Researcher: The target is the bacterial regulator of nucleoside diphosphate kinase: MTTRIIYITRLDKKRLEELVAVAEDFGGDDRKDLKALADELAQAHVVLSKDVPADVVTMHSKVVLHDLDSGEDTTCTLVFPSEADYEEGAISVLAPVGTAILGYSKGDIIEWPVPSGVRRIRIKEILYQPEAAGDYHL

The starting minibinder is: SYEAAEIFANMRNRMSNLRVEVLKNLGPSPKYDRIFDRYFGKLDKLYEKEKGDPEKLEKKAIVLYDLLEAHFQ

Predicted structure:
Amino acid sequence: MTTRIIYITRLDKKRLEELVAVAEDFGGDDRKDLKALADELAQAHVVLSKDVPADVVTMHSKVVLHDLDSGEDTTCTLVFPSEADYEEGAISVLAPVGTAILGYSKGDIIEWPVPSGVRRIRIKEILYQPEAAGDYHL
Amino acid sequence: SYEAAEIFANMRNRMSNLRVEVLKNLGPSPKYDRIFDRYFGKLDKLYEKEKGDPEKLEKKAIVLYDLLEAHFQ
Repeated sequence: MTTRIIYITRLDKKRLEELVAVAEDFGGDDRKDLKALADELAQAHVVLSKDVPADVVTMHSKVVLHDLDSGEDTTCTLVFPSEADYEEGAISVLAPVGTAILGYSKGDIIEWPVPSGVRRIRIKEILYQPEAAGDYHL
Repeated sequence: SYEAAEIFANMRNRMSNLRVEVLKNLGPSPKYDRIFDRYFGKLDKLYEKEKGDPEKLEKKAIVLYDLLEAHFQ
């Protein structure tokens, strides 16, 4: 779990590091998933928005996730906390699923802990990636 | 300030509503009670620290809420 290298755009890294700094300032013993995100950001393969591979999950990407245990598909958009709306499928990057999928590619299988055990998902499809659409400000 | 107190009250209400939803969806648990108590404490501390800057208070309170919600995702 400590050797994963993700792709991240320079813009996303900047905004996410600012976000993580705010989150870490709150302290506490329940920062395991936050620390994992911080470590991934520190080790990430950083690219310009125009250079990110089109099959990589970036901020504001809309993706289809396939749950390998239940067989169910879920469509969500990966967003910053102020934009979160779980009823509309806008999932915060600080949520477990968000931290798990950021920087991964279509086809990847990802596991993360949840209260009920370990959840396993596959990134089935990327329906929208801002960078592939030329939306470099998102 | 009046604006900061309103932001604080609104966020306490959002956290209380989340607690009701967690109880409804996941049932009662001392673990969940400890998480909520801890995060209410963090909100109190945030308010004391940032009540002089309502915009900064609100931005940070949103992040705090998101971190709380993440425990139940």

Modeller: Every structure and binding outcome here is computed, and none is measured.

Researcher: Is R38->E a neutral change as far as binding goes?

Modeller: No, it's predicted to be beneficial. R38, on binder helix 2, forms a salt bridge with target D30, whereas glutamate finds no steady partner. Losing a salt bridge would normally cost something, so the contacts don't explain the gain. This variant becomes the parent, the design that further mutations build on.

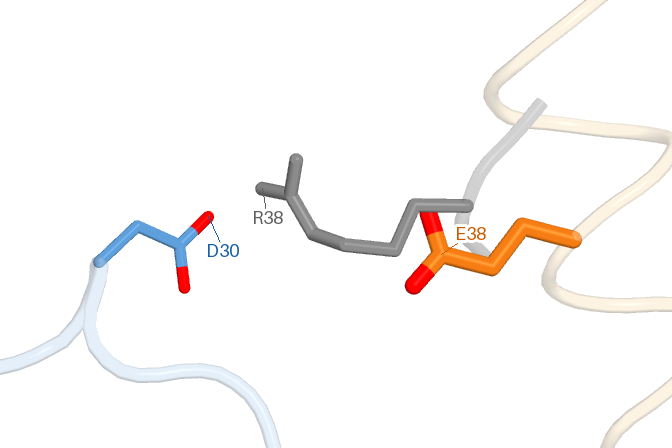
R38->E is shown near target D30, with the old side chain gray, the new one orange and the target's residues blue. Throughout, dashed lines are the polar contacts of just the one model drawn; the discussion ignores those that don't recur across predictions.

Researcher: Does A70->S strengthen or weaken the complex with the target?

Modeller: It does neither in the predictions. A70, on binder helix 3, only grazes target R31, and serine adds a hydroxyl that hydrogen-bonds to it. That bond may merely repay the cost of taking both groups away from water. The parent keeps alanine.

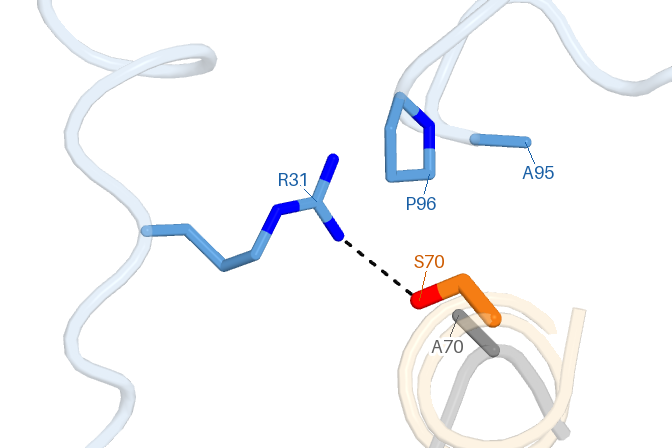
A70->S is shown with target R31, A95 and P96.

Researcher: What verdict would you give V63->L for binding the target?

Modeller: Very unfavourable; predicted binding drops sharply. V63, on binder helix 3, nestles against L19, V22, A23 and F26 of a target helix. With leucine, the binder can no longer be placed reliably. Both residues are hydrophobic, so the likely problem is shape: leucine reaches farther than compact valine.

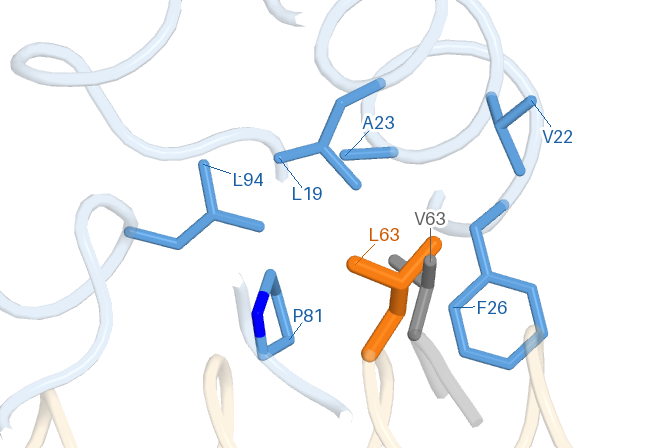
V63->L is shown among target L19, V22, A23 and F26.

Researcher: Quick sanity check on K42->F: gain, loss, or wash?

Modeller: A large predicted loss. K42, on binder helix 2, hydrogen-bonds to the backbone of target F26 and G27 in the starting design, though it only brushes them in the parent. Phenylalanine replaces a flexible, charged side chain with a rigid ring that cannot donate such bonds, and no convincing complex emerges.

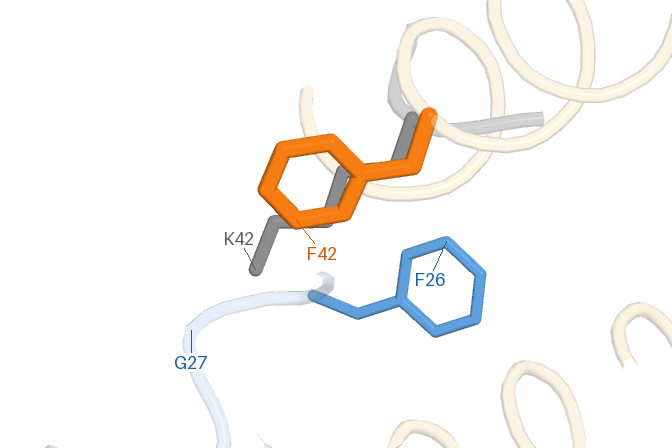
K42->F is shown beside target F26 and G27.

Researcher: Is the K42->M variant a stronger or weaker binder than the parent?

Modeller: Much weaker, as modelled. The light contact with target F26 and G27 gives way to an uncertain binding arrangement. Methionine keeps much of lysine's length and flexibility, which suggests that the missing charged amino group matters.

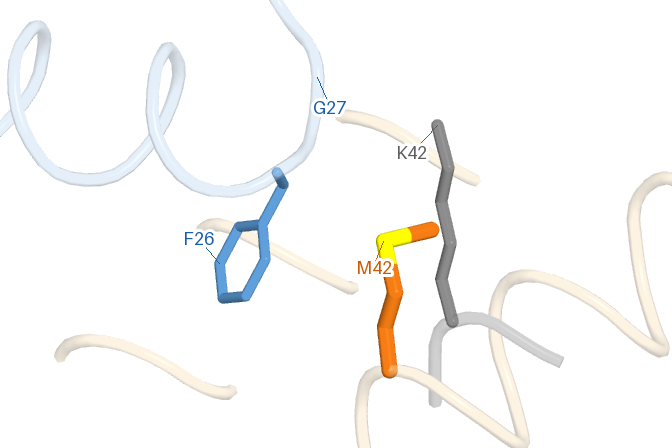
K42->M is shown beside target F26 and G27.

Researcher: Is L67->F neutral for binding?

Modeller: No, it's predicted to be highly detrimental. L67, on binder helix 3, rests against target A23, and the phenylalanine variant has no dependable placement. A broad aromatic ring may not fit where the two helices approach so closely.

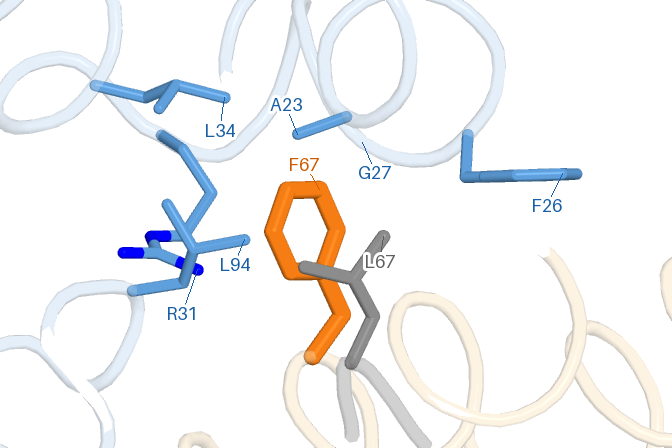
L67->F is shown with target A23, F26, L34 and L94.

Researcher: Does L64->W strengthen or weaken the complex?

Modeller: It weakens the predicted complex greatly. L64, also on binder helix 3, lies against target F26. Tryptophan could in principle stack with that ring, but the variant's position on the target is unresolved. Its bulk probably disrupts the fit that leucine allows.

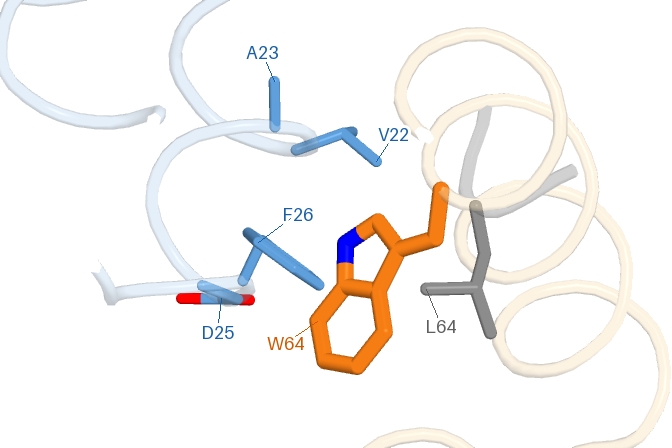
L64->W is shown with target V22, A23, D25 and F26.

Researcher: What's your verdict on L46->Y?

Modeller: Unfavourable; computed binding falls a long way. L46 meets target F26 from binder helix 2, and with tyrosine there is no trustworthy docking arrangement. The larger ring and polar hydroxyl may both be awkward at this hydrophobic contact.

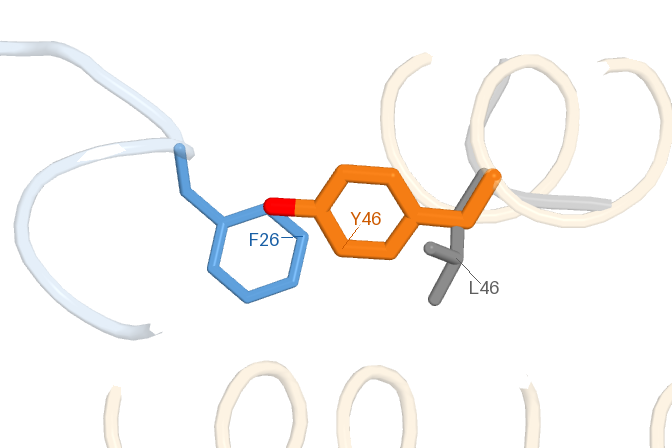
L46->Y is shown near target F26, with the variant laid onto the parent's pose.

Researcher: K60->V: gain, loss, or wash?

Modeller: A heavy loss in the predictions. K60, on binder helix 3, leans on target V22. Valine touches both V22 and F26 of the target, but binder V63 and L64 lose their contacts with that F26, and binder K49 loses its salt bridge to target D25. The new local contact seems to come at the expense of the surrounding interface.

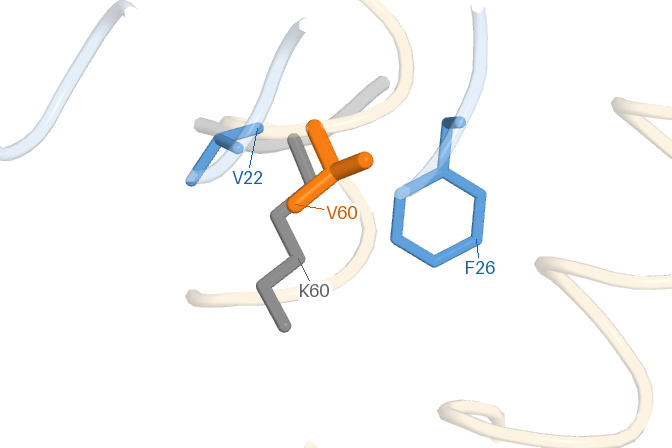
K60->V is shown with target V22 and F26.

Researcher: Is the K60->R variant stronger or weaker than the parent?

Modeller: It's expected to be far weaker. Where lysine sits against target V22, arginine leaves the complex poorly defined. Positive charge alone is apparently insufficient, and lysine's slender chain may fit better than arginine's broad, flat tip.

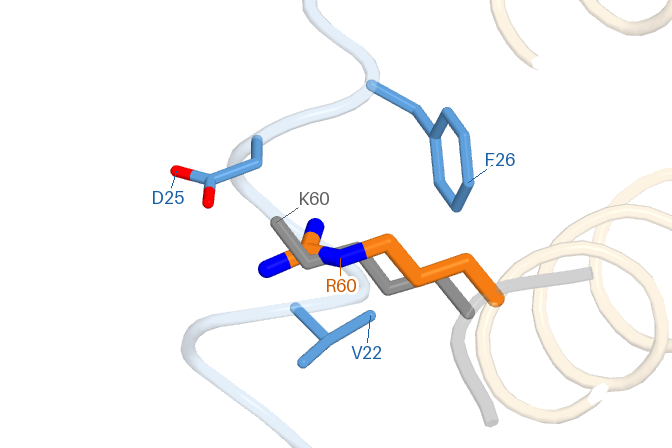
K60->R is shown with target V22, D25 and F26.

Researcher: Is K42->V a neutral change?

Modeller: No, it's severely detrimental to predicted binding. Lysine's glancing contact with target F26 and G27 is replaced by no clear binding mode. Aromatic, flexible and now short branched hydrophobes all fare badly, consistent with a need for lysine's amino group near the target backbone. The parent still carries only R38->E.

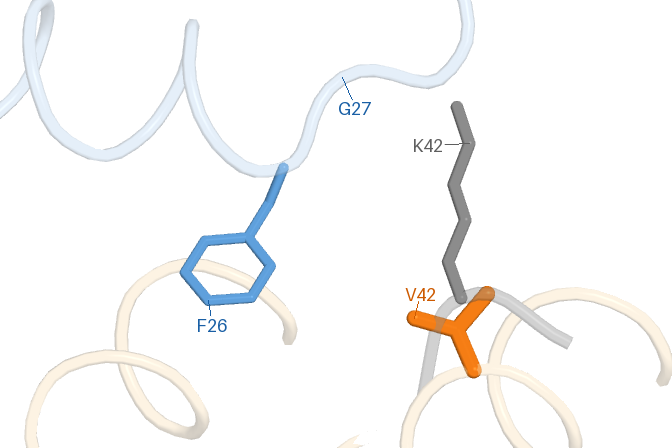
K42->V is shown beside target F26 and G27.

Researcher: Does D66->A strengthen or weaken the complex?

Modeller: It strengthens it, as modelled. D66, on binder helix 3, contacts target P81 and hydrogen-bonds to target S92. Alanine gives up that bond but touches both P81 and L94 of the target. Binder E69 and Q73 also lose contact with target Y86. Removing a charge from beside hydrophobic residues plausibly outweighs those losses. This step is carried into the parent.

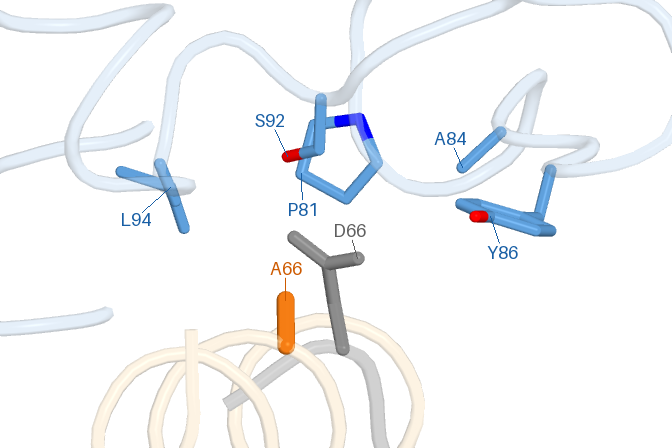
D66->A is shown with target P81, Y86, S92 and L94.

Researcher: What verdict does K60->Q get?

Modeller: Unfavourable; predicted binding goes down. Glutamine lies against target V22 just as lysine does, so the contacts don't account for the drop. Taken with valine and arginine, it suggests that this position needs lysine's shape and charge together.

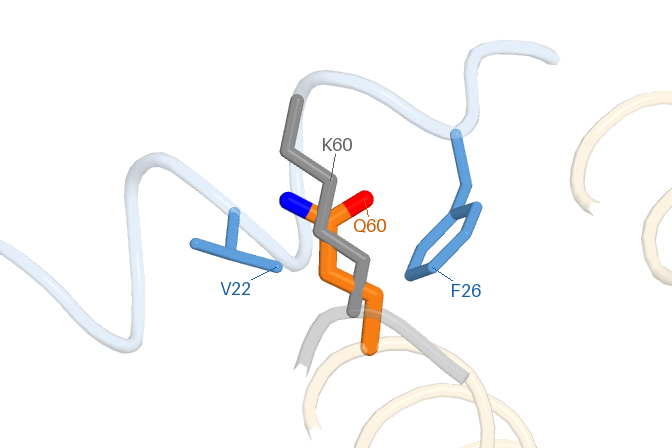
K60->Q is shown with target V22 and F26.

Researcher: Quick check on A70->L: gain, loss, or wash?

Modeller: A predicted loss. In this parent, A70 skims target R31, L94, A95 and P96. Leucine settles against target L94 and A95, and binder Y39 gains a hydrogen bond to target R31. These added contacts don't explain the decline, though serine's neutral result hints that the site prefers something small. Alanine stays.

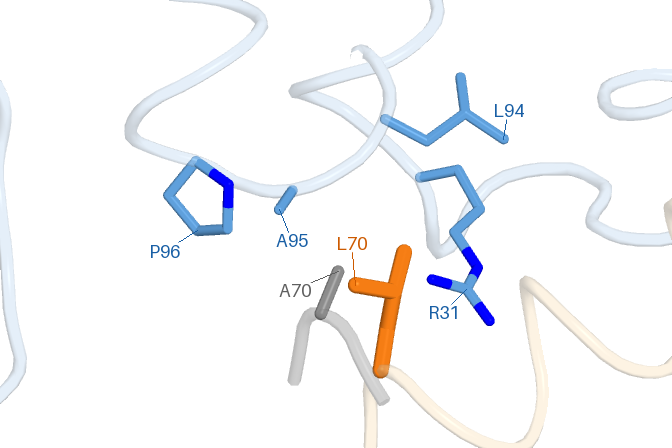
A70->L is shown with target R31, L94, A95 and P96.

Researcher: Is the V63->R variant a stronger or weaker binder than the parent?

Modeller: Far weaker, by prediction. Valine fits against target L19, V22, A23 and F26, while arginine yields no credible complex. It would bring a long, charged side chain into a hydrophobic patch that seems too tight even for leucine.

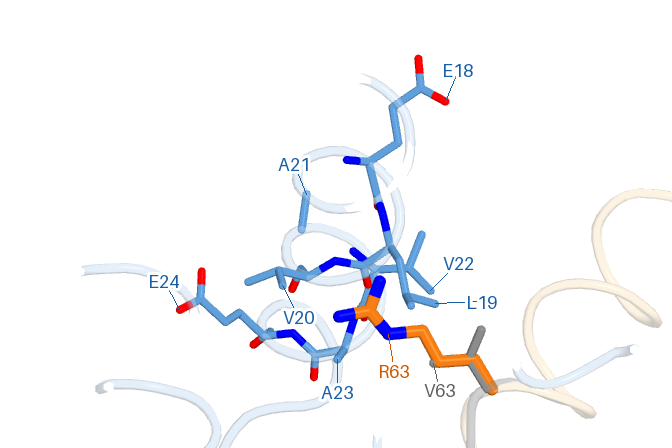
V63->R is shown near target L19, V22 and A23, with the variant laid onto the parent's pose.

Researcher: Is A66->S neutral as far as binding goes?

Modeller: No, it's computed to be beneficial. Serine keeps alanine's contacts with target P81 and L94 and restores the hydrogen bond to target S92. It appears to offer aspartate's bonding ability without the charge, in a side chain nearly as small as alanine. This step is kept.

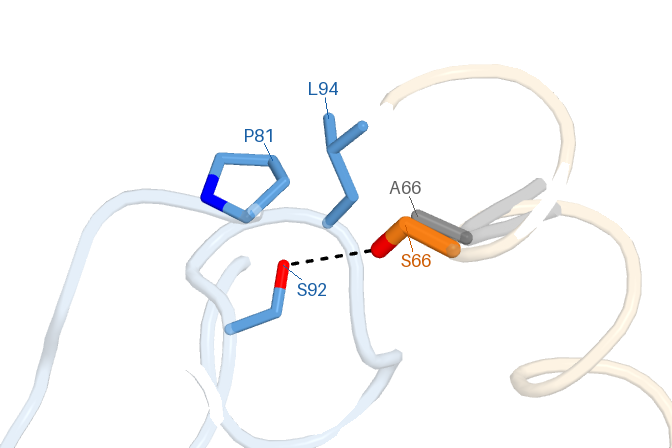
A66->S is shown with target P81, S92 and L94.

Researcher: Which design ranks best overall?

Modeller: The one with R38->E + D66->S, which is predicted to bind far better than the start and has a confidently modelled interface. Its sequence is: SYEAAEIFANMRNRMSNLRVEVLKNLGPSPKYDRIFDEYFGKLDKLYEKEKGDPEKLEKKAIVLYSLLEAHFQ

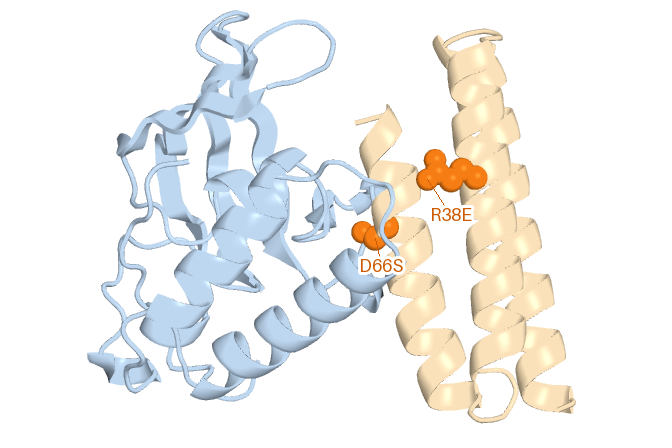
The whole final complex is shown with the target pale blue, the binder pale orange and the side chains from R38->E + D66->S as orange spheres.

Researcher: What does this target want from a binder?

Modeller: The predictions favour closely fitting aliphatic side chains against the target helix that bears L19, V22, A23 and F26. Binder V63 touches all four, binder L46 and L64 meet target F26, and binder L67 meets target A23.

Beside that core, binder I62 rests on target P81 and S82. Binder position 66 does best with a small, uncharged side chain that hydrogen-bonds to target S92, and position 70, by target P96, with alanine or serine. Lysine is preferred at binder 42, which bonds to the backbone of target G27 in the final design, and at 60, against target V22. Glutamate outranks arginine at binder 38, although it ends up near the like charge of target D29 and the reason remains unclear.

The predictions argue against enlarging the core side chains, replacing either lysine, or putting charge at binder 63 or 66. They also caution against counting on an added contact, since a new hydrogen bond or hydrophobic contact can leave the design no better, or worse.